# Shaping a minibinder against a streptococcal DUF1722 protein

Our target was a DUF1722 domain-containing protein from Streptococcus.

Target sequence: MVEKSIKKQAEELWARYKYEVLSQSPKIYLEIRQYLKSDVVDLSEVHRLIEQARGMEENRQYVYTAMQHMWGYFKKVARPEEKRDFLFRLEQYAAGSVDKGTLIKALQDLLKHYPNTYLSNTSILKEDDE

Starting minibinder: GGSSDSSEEAAEELDVVEDLAFIFMDEAAKKGLDIEEVKELLEEMIKAAKAWEEDPDSEEALQALRRAEFRVVAYISS

Folding the sequences together gives this model.
Amino acid sequence: MVEKSIKKQAEELWARYKYEVLSQSPKIYLEIRQYLKSDVVDLSEVHRLIEQARGMEENRQYVYTAMQHMWGYFKKVARPEEKRDFLFRLEQYAAGSVDKGTLIKALQDLLKHYPNTYLSNTSILKEDDE
Amino acid sequence: GGSSDSSEEAAEELDVVEDLAFIFMDEAAKKGLDIEEVKELLEEMIKAAKAWEEDPDSEEALQALRRAEFRVVAYISS
Repeated sequence: MVEKSIKKQAEELWARYKYEVLSQSPKIYLEIRQYLKSDVVDLSEVHRLIEQARGMEENRQYVYTAMQHMWGYFKKVARPEEKRDFLFRLEQYAAGSVDKGTLIKALQDLLKHYPNTYLSNTSILKEDDE
Repeated sequence: GGSSDSSEEAAEELDVVEDLAFIFMDEAAKKGLDIEEVKELLEEMIKAAKAWEEDPDSEEALQALRRAEFRVVAYISS
């Protein structure tokens, strides 16, 4: 007997990884959303699709899009200089002047100053250990 | 958080869908796909996302969005 429904567990797993998947593959992002509509959901299939996206070569446009969406959680609270700095980093990333890690670090710093529950567990910003 | 959470979630999903439409249009152009057909599929997806945002409790609107998303993926992948 499943104690917490498998579908609910799959949705929680998805919520944790959706921005990482979006940053790697908009196609797989939509495929997982379609799979979760099934009445019978296998956690191993959700994990497989997540790992498929994680194994893909970096696409600058996909990363840019995902970073913008995560930034959206800070727009209301960030100071004007923090907004200018982040948007500048986005432009640098789009131009190839900085790497993805620069954007991740900027968002991690924002999350430290402005905690929120939506992003505190998102896989792309989470460091399990150092 | 003091507003309707389901309305905010639907608004965020509309924003995601609009960005995905931009991404897929750009990819279709790079692949040399028929731009008018891709545009029609993407417009249907955006329309479905807007309908769901206007009625977030509608299971029918959500299902229409999922079908429109599937059609986009299937076309781009063909």

Every structure and every shift in binding described here was computed, and none was checked by measurement.

## Contacts along helices 1 and 3

Let's begin with E12G, in helix 1 of the binder, where the glutamate hydrogen-bonded to the target's Y19 and Y73. Relative to the parent sequence, the predicted interaction was weaker. The model could not place this candidate reliably, plausibly because glycine offers the tyrosines no side chain and also loosens a helix.

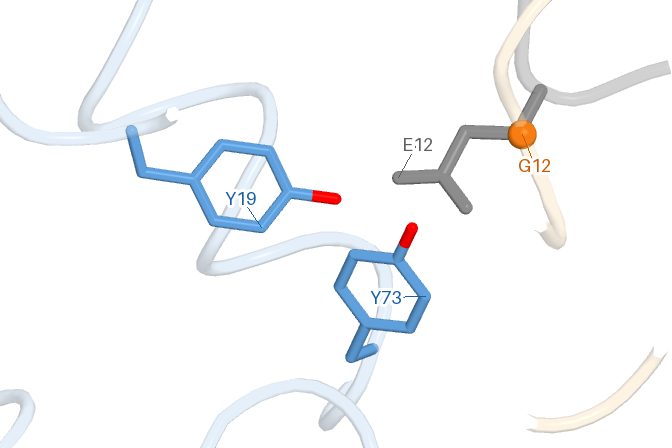
E12G near target Y19 and Y73, with the old side chain in gray, the new residue in orange and target residues in blue. The close-ups each come from a single predicted structure, whose polar contacts are dashed; the text follows the consensus of the predictions, so the two can differ.

Next came E59K, in helix 3, at a glutamate that only grazed the target's K37. From what the model said, it likely had no effect on binding. The lysine found no lasting partner, so charge probably mattered little this far out. The parent sequence stayed.

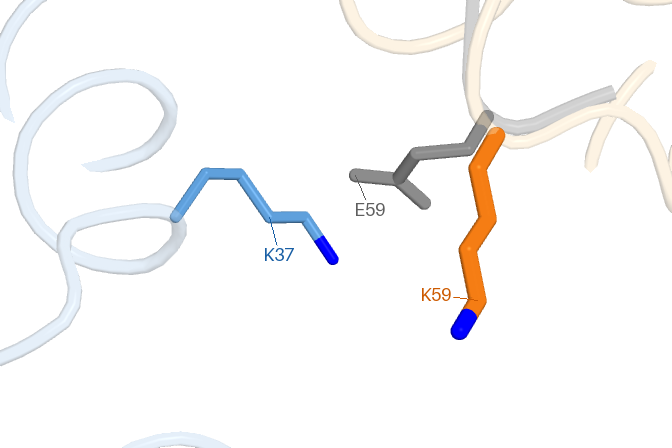
E59K beside target K37.

F70L replaced a helix 3 ring that just brushed the target's Q34. Our model suggested that recognition was essentially unaffected. Leucine brushed Q34 too, so the ring seemed to add little here, and the substitution was not kept.

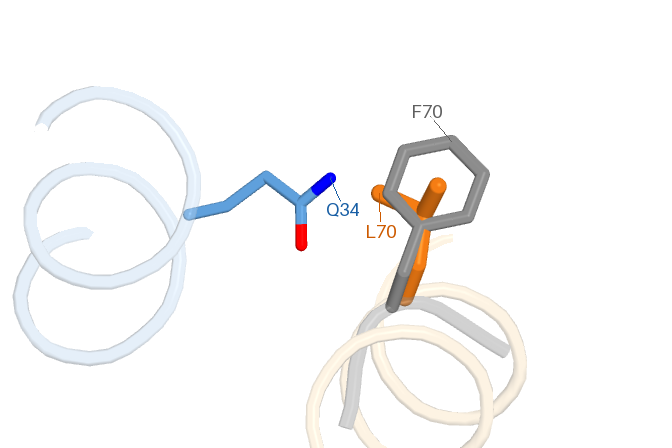
F70L beside target Q34.

Back in helix 1, I23V shortened a side chain nestled against the target's P26, Q61, Y62 and T65. The predicted interaction was weaker than the parent's. No trustworthy binding arrangement emerged, but I would infer that valine, one carbon smaller, underfilled this site.

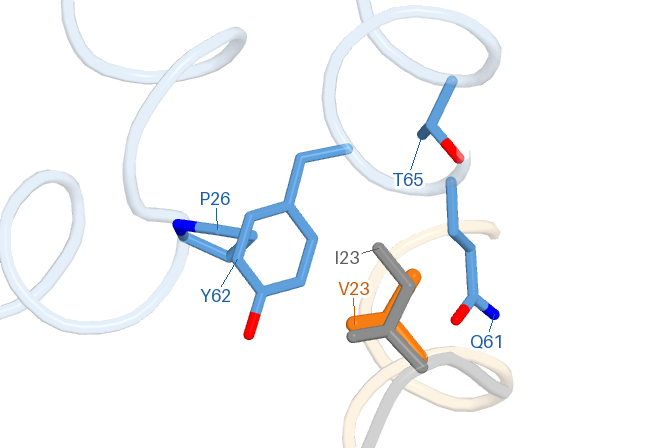
I23V among target P26, Q61, Y62 and T65.

S77G, at the end of helix 3, removed a serine that hardly reached the target's K27. By the model's account, binding likely did not change. Glycine kept the same faint contact, suggesting there was little to lose, and the parent stood.

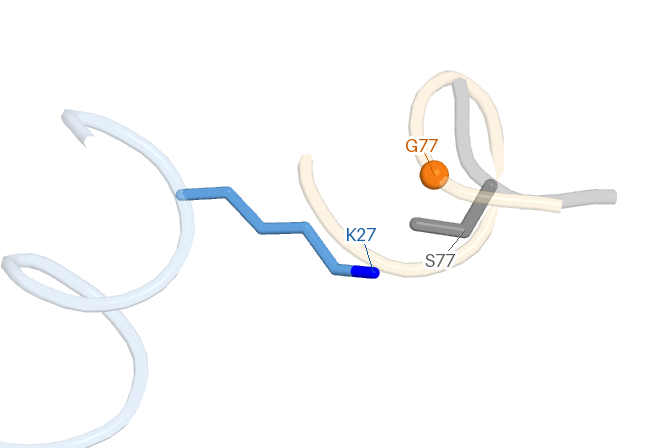
S77G beside target K27.

In helix 1, D19T replaced an aspartate that rested on the target's T65 and hydrogen-bonded to its H69. Our model suggested that this hindered recognition. The candidate's placement was uncertain, though a neutral, branched threonine may be a poor stand-in for a carboxylate facing histidine.

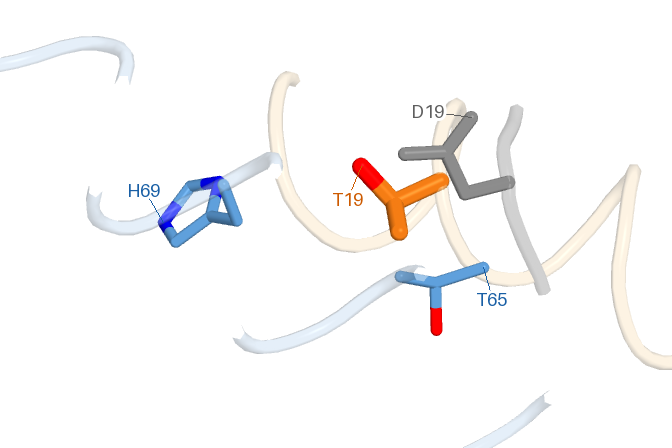
D19T near target T65 and H69.

## Around the target's L30 and R33

E69N changed a helix 3 glutamate that lay against the target's L30. Compared with the parent, the predicted interaction was far weaker, and the model found no convincing way to seat the binder. Asparagine is shorter and uncharged, so it may have lost both the reach to L30 and an attraction to the target's nearby R33.

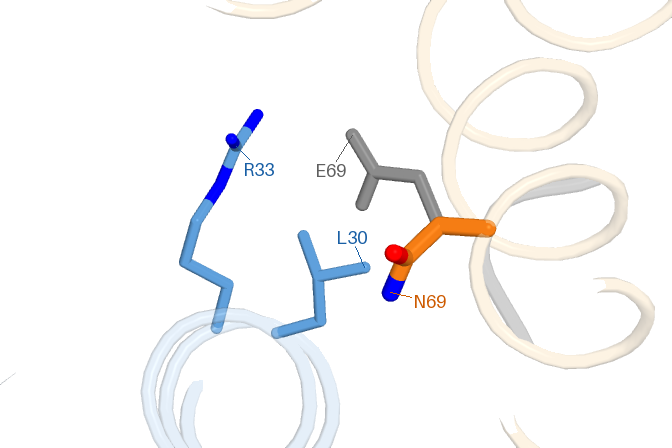
E69N near target L30 and R33, with the variant laid onto the earlier design's pose.

One turn back, R66D replaced an arginine that pressed against the target's R33 and K37, its positive charge close to that of R33. From what the model said, this likely enhanced binding, and the candidate became the parent sequence. D66 still touched K37 and made a backbone hydrogen bond with the target's Q34. Elsewhere, binder E8 met target Y118 and binder V16 met target L22, while binder D19 lost its bond to H69 and binder V73 left the target's K27. Relief of charge repulsion is the likeliest explanation.

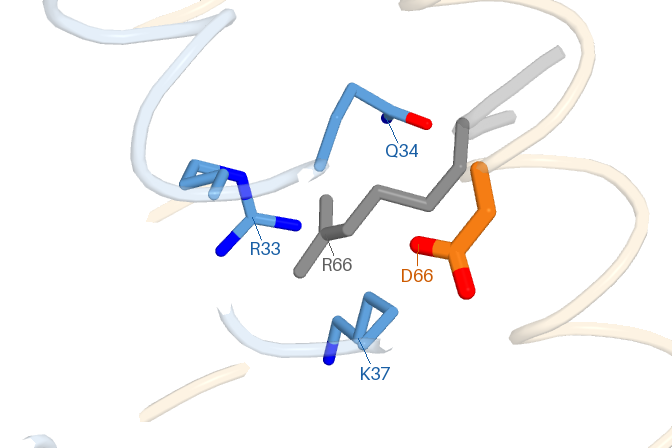
R66D near target R33, Q34 and K37.

## The core of helix 1

On this parent, E12G removed a glutamate that held the target's Y19 and Y73 and also formed a salt bridge with its K18. Our model suggested that recognition was severely hindered. Glycine only skimmed the target's H69, and binder E8 came away from Y118. The glutamate appeared to be anchoring this end of the helix.

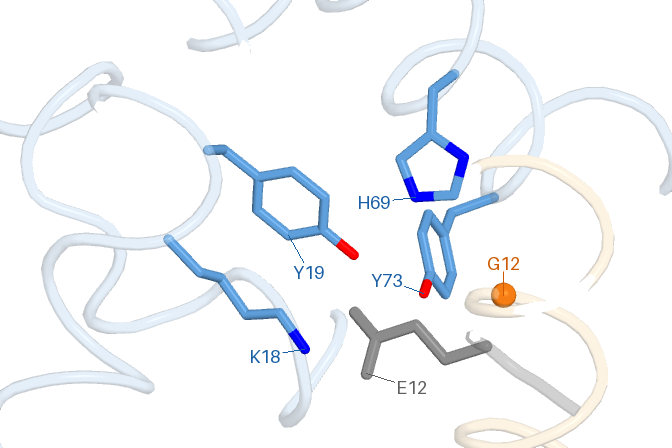
E12G near target K18, Y19, H69 and Y73.

L20I rearranged the branching of a side chain lying on the target's L22, P26 and L30. Relative to the parent, the predicted interaction was stronger, so we carry this substitution forward. Isoleucine kept those neighbors and added the target's Y29, while binder F24 gained contact with target K27. The two residues are the same size, so the gain probably came from a better fit to this hydrophobic patch.

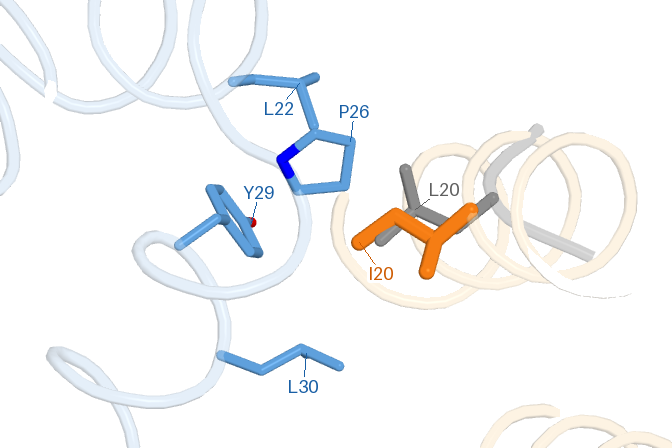
L20I among target L22, P26, Y29 and L30.

E13D shortened a glutamate that hydrogen-bonded to the target's Y29 and both leaned on and salt-bridged its R33. According to the model, this likely diminished binding a great deal. Aspartate held no stable contact, and binder E12 lost its salt bridge to K18. Notice that the charge was unchanged: what seemed to matter was the length needed to deliver it.

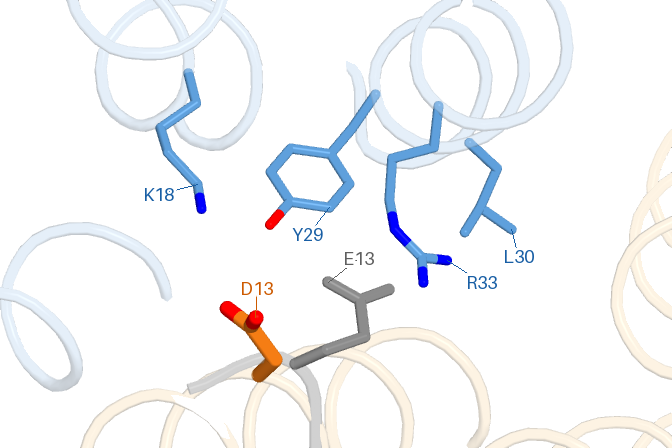
E13D near target K18, Y29, L30 and R33.

## The N-terminal loop and nearby turns of helix 1

D5M fell in the binder's N-terminal loop, where the aspartate had no consistent contact with the target. Our model suggested that it enhanced recognition, and this candidate became the parent. Methionine had no consistent contact either. Farther along, binder E12 settled against the target's H69 and hydrogen-bonded to it. The salt bridge to target K18 passed from E12 to binder E13, which stopped leaning on R33. The effect may have been indirect, as the contacts at position 5 do not explain it.

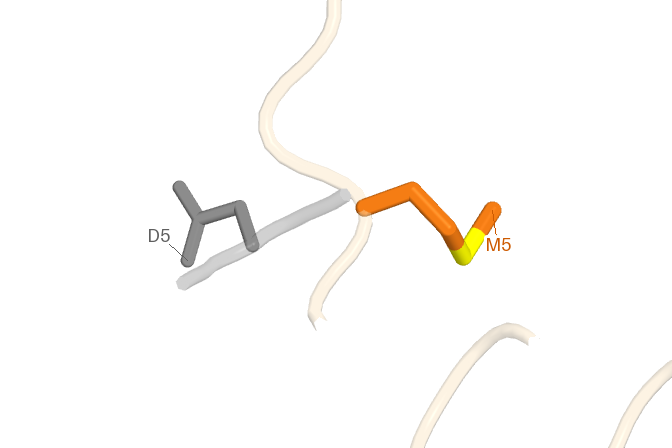
D5M, with no target residue close enough to be drawn.

V16L enlarged a side chain tucked among the target's L22, Y29 and H69. Against the parent, the predicted interaction was much weaker. Leucine still touched Y29 and H69 but lost L22, which suggests that the compact, branched valine matched this space better.

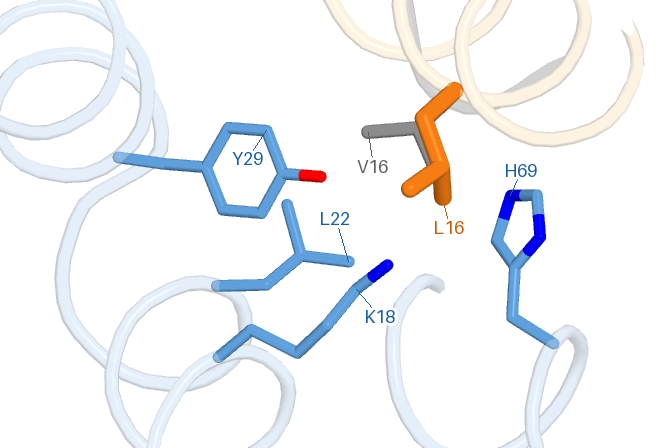
V16L near target K18, L22, Y29 and H69.

E12G was then applied to this parent, in which the glutamate hydrogen-bonded to the target's Y19 and H69 and also lay against H69. From what the model said, it likely diminished binding sharply. Only a glancing contact with H69 remained. Although the glutamate's partners had shifted between parents, its polar contacts seemed important in each.

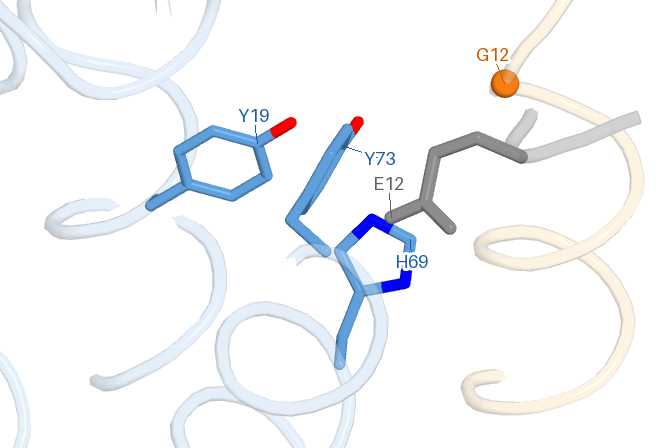
E12G near target Y19, H69 and Y73.

A turn earlier, E9F replaced a glutamate resting on Y118, in a loop of the target. Our model suggested that this hindered recognition. The phenylalanine left Y118 and only grazed the target's K18, while binder E12 no longer lay against H69. A rigid ring apparently suited this edge less well than a flexible acid.

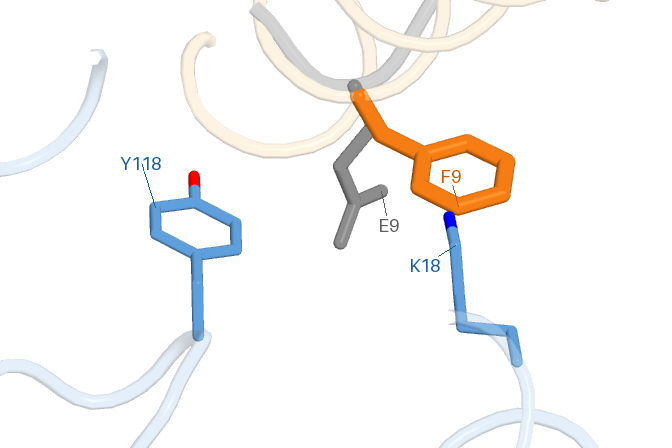
E9F near target K18 and Y118.

Next door, E8M replaced a glutamate that by now made only slight contact with the target's Y118. Relative to the parent, the predicted interaction was weaker. Methionine did settle onto Y118, but binder E12 traded the target's H69 for K18 and Y73, and binder E13 gave up K18 and leaned on R33 again. The added contact may not have been worth that rearrangement.

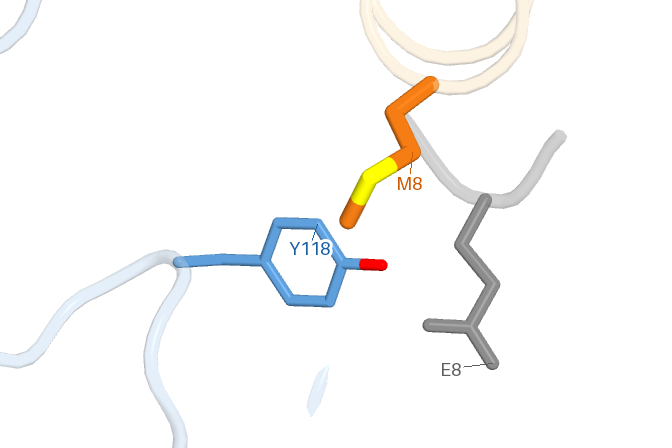
E8M beside target Y118, with the old binder laid onto the new pose.

## What the target asks of a binder

The best design overall carried R66D, L20I and D5M. It was predicted to bind far better than the starting sequence, with a confidently modelled interface.

Final minibinder: GGSSMSSEEAAEELDVVEDIAFIFMDEAAKKGLDIEEVKELLEEMIKAAKAWEEDPDSEEALQALDRAEFRVVAYISS

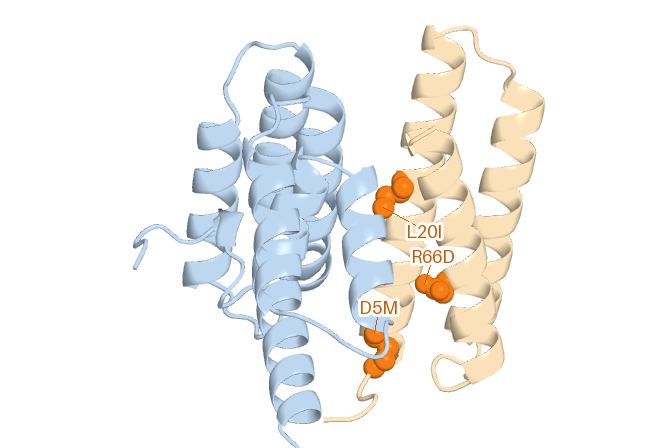
The whole final complex, with the target in pale blue, the binder in pale orange and the side chains that differ from the start as orange spheres.

So what did the predictions favor? Along helix 1, they favored a precisely shaped hydrophobic stripe: V16 against the target's L22, Y29 and H69, I20 against its L22, P26, Y29 and L30, and I23 against its P26, Q61, Y62 and T65. Binder F24 and E27 extended the interface but were never varied.

Around that stripe, they favored acids with the right reach. Binder E12 bonded to the target's Y19 and H69, E13 to its K18, Y29 and R33, and D19 to its H69. On helix 3, they favored aspartate over arginine at position 66, and glutamate at position 69, which in the final model bridged to the target's R33 and K37. Binder positions 59, 70 and 77 tolerated the substitutions tried, and methionine at position 5 helped for reasons that remained unclear.

The predictions argued against placing a positive charge beside the target's R33, shortening the anchoring glutamates, enlarging V16, trimming I23 or swapping D19 for threonine. They also gave no support to replacing binder E8 or E9 with hydrophobic residues near the target's Y118.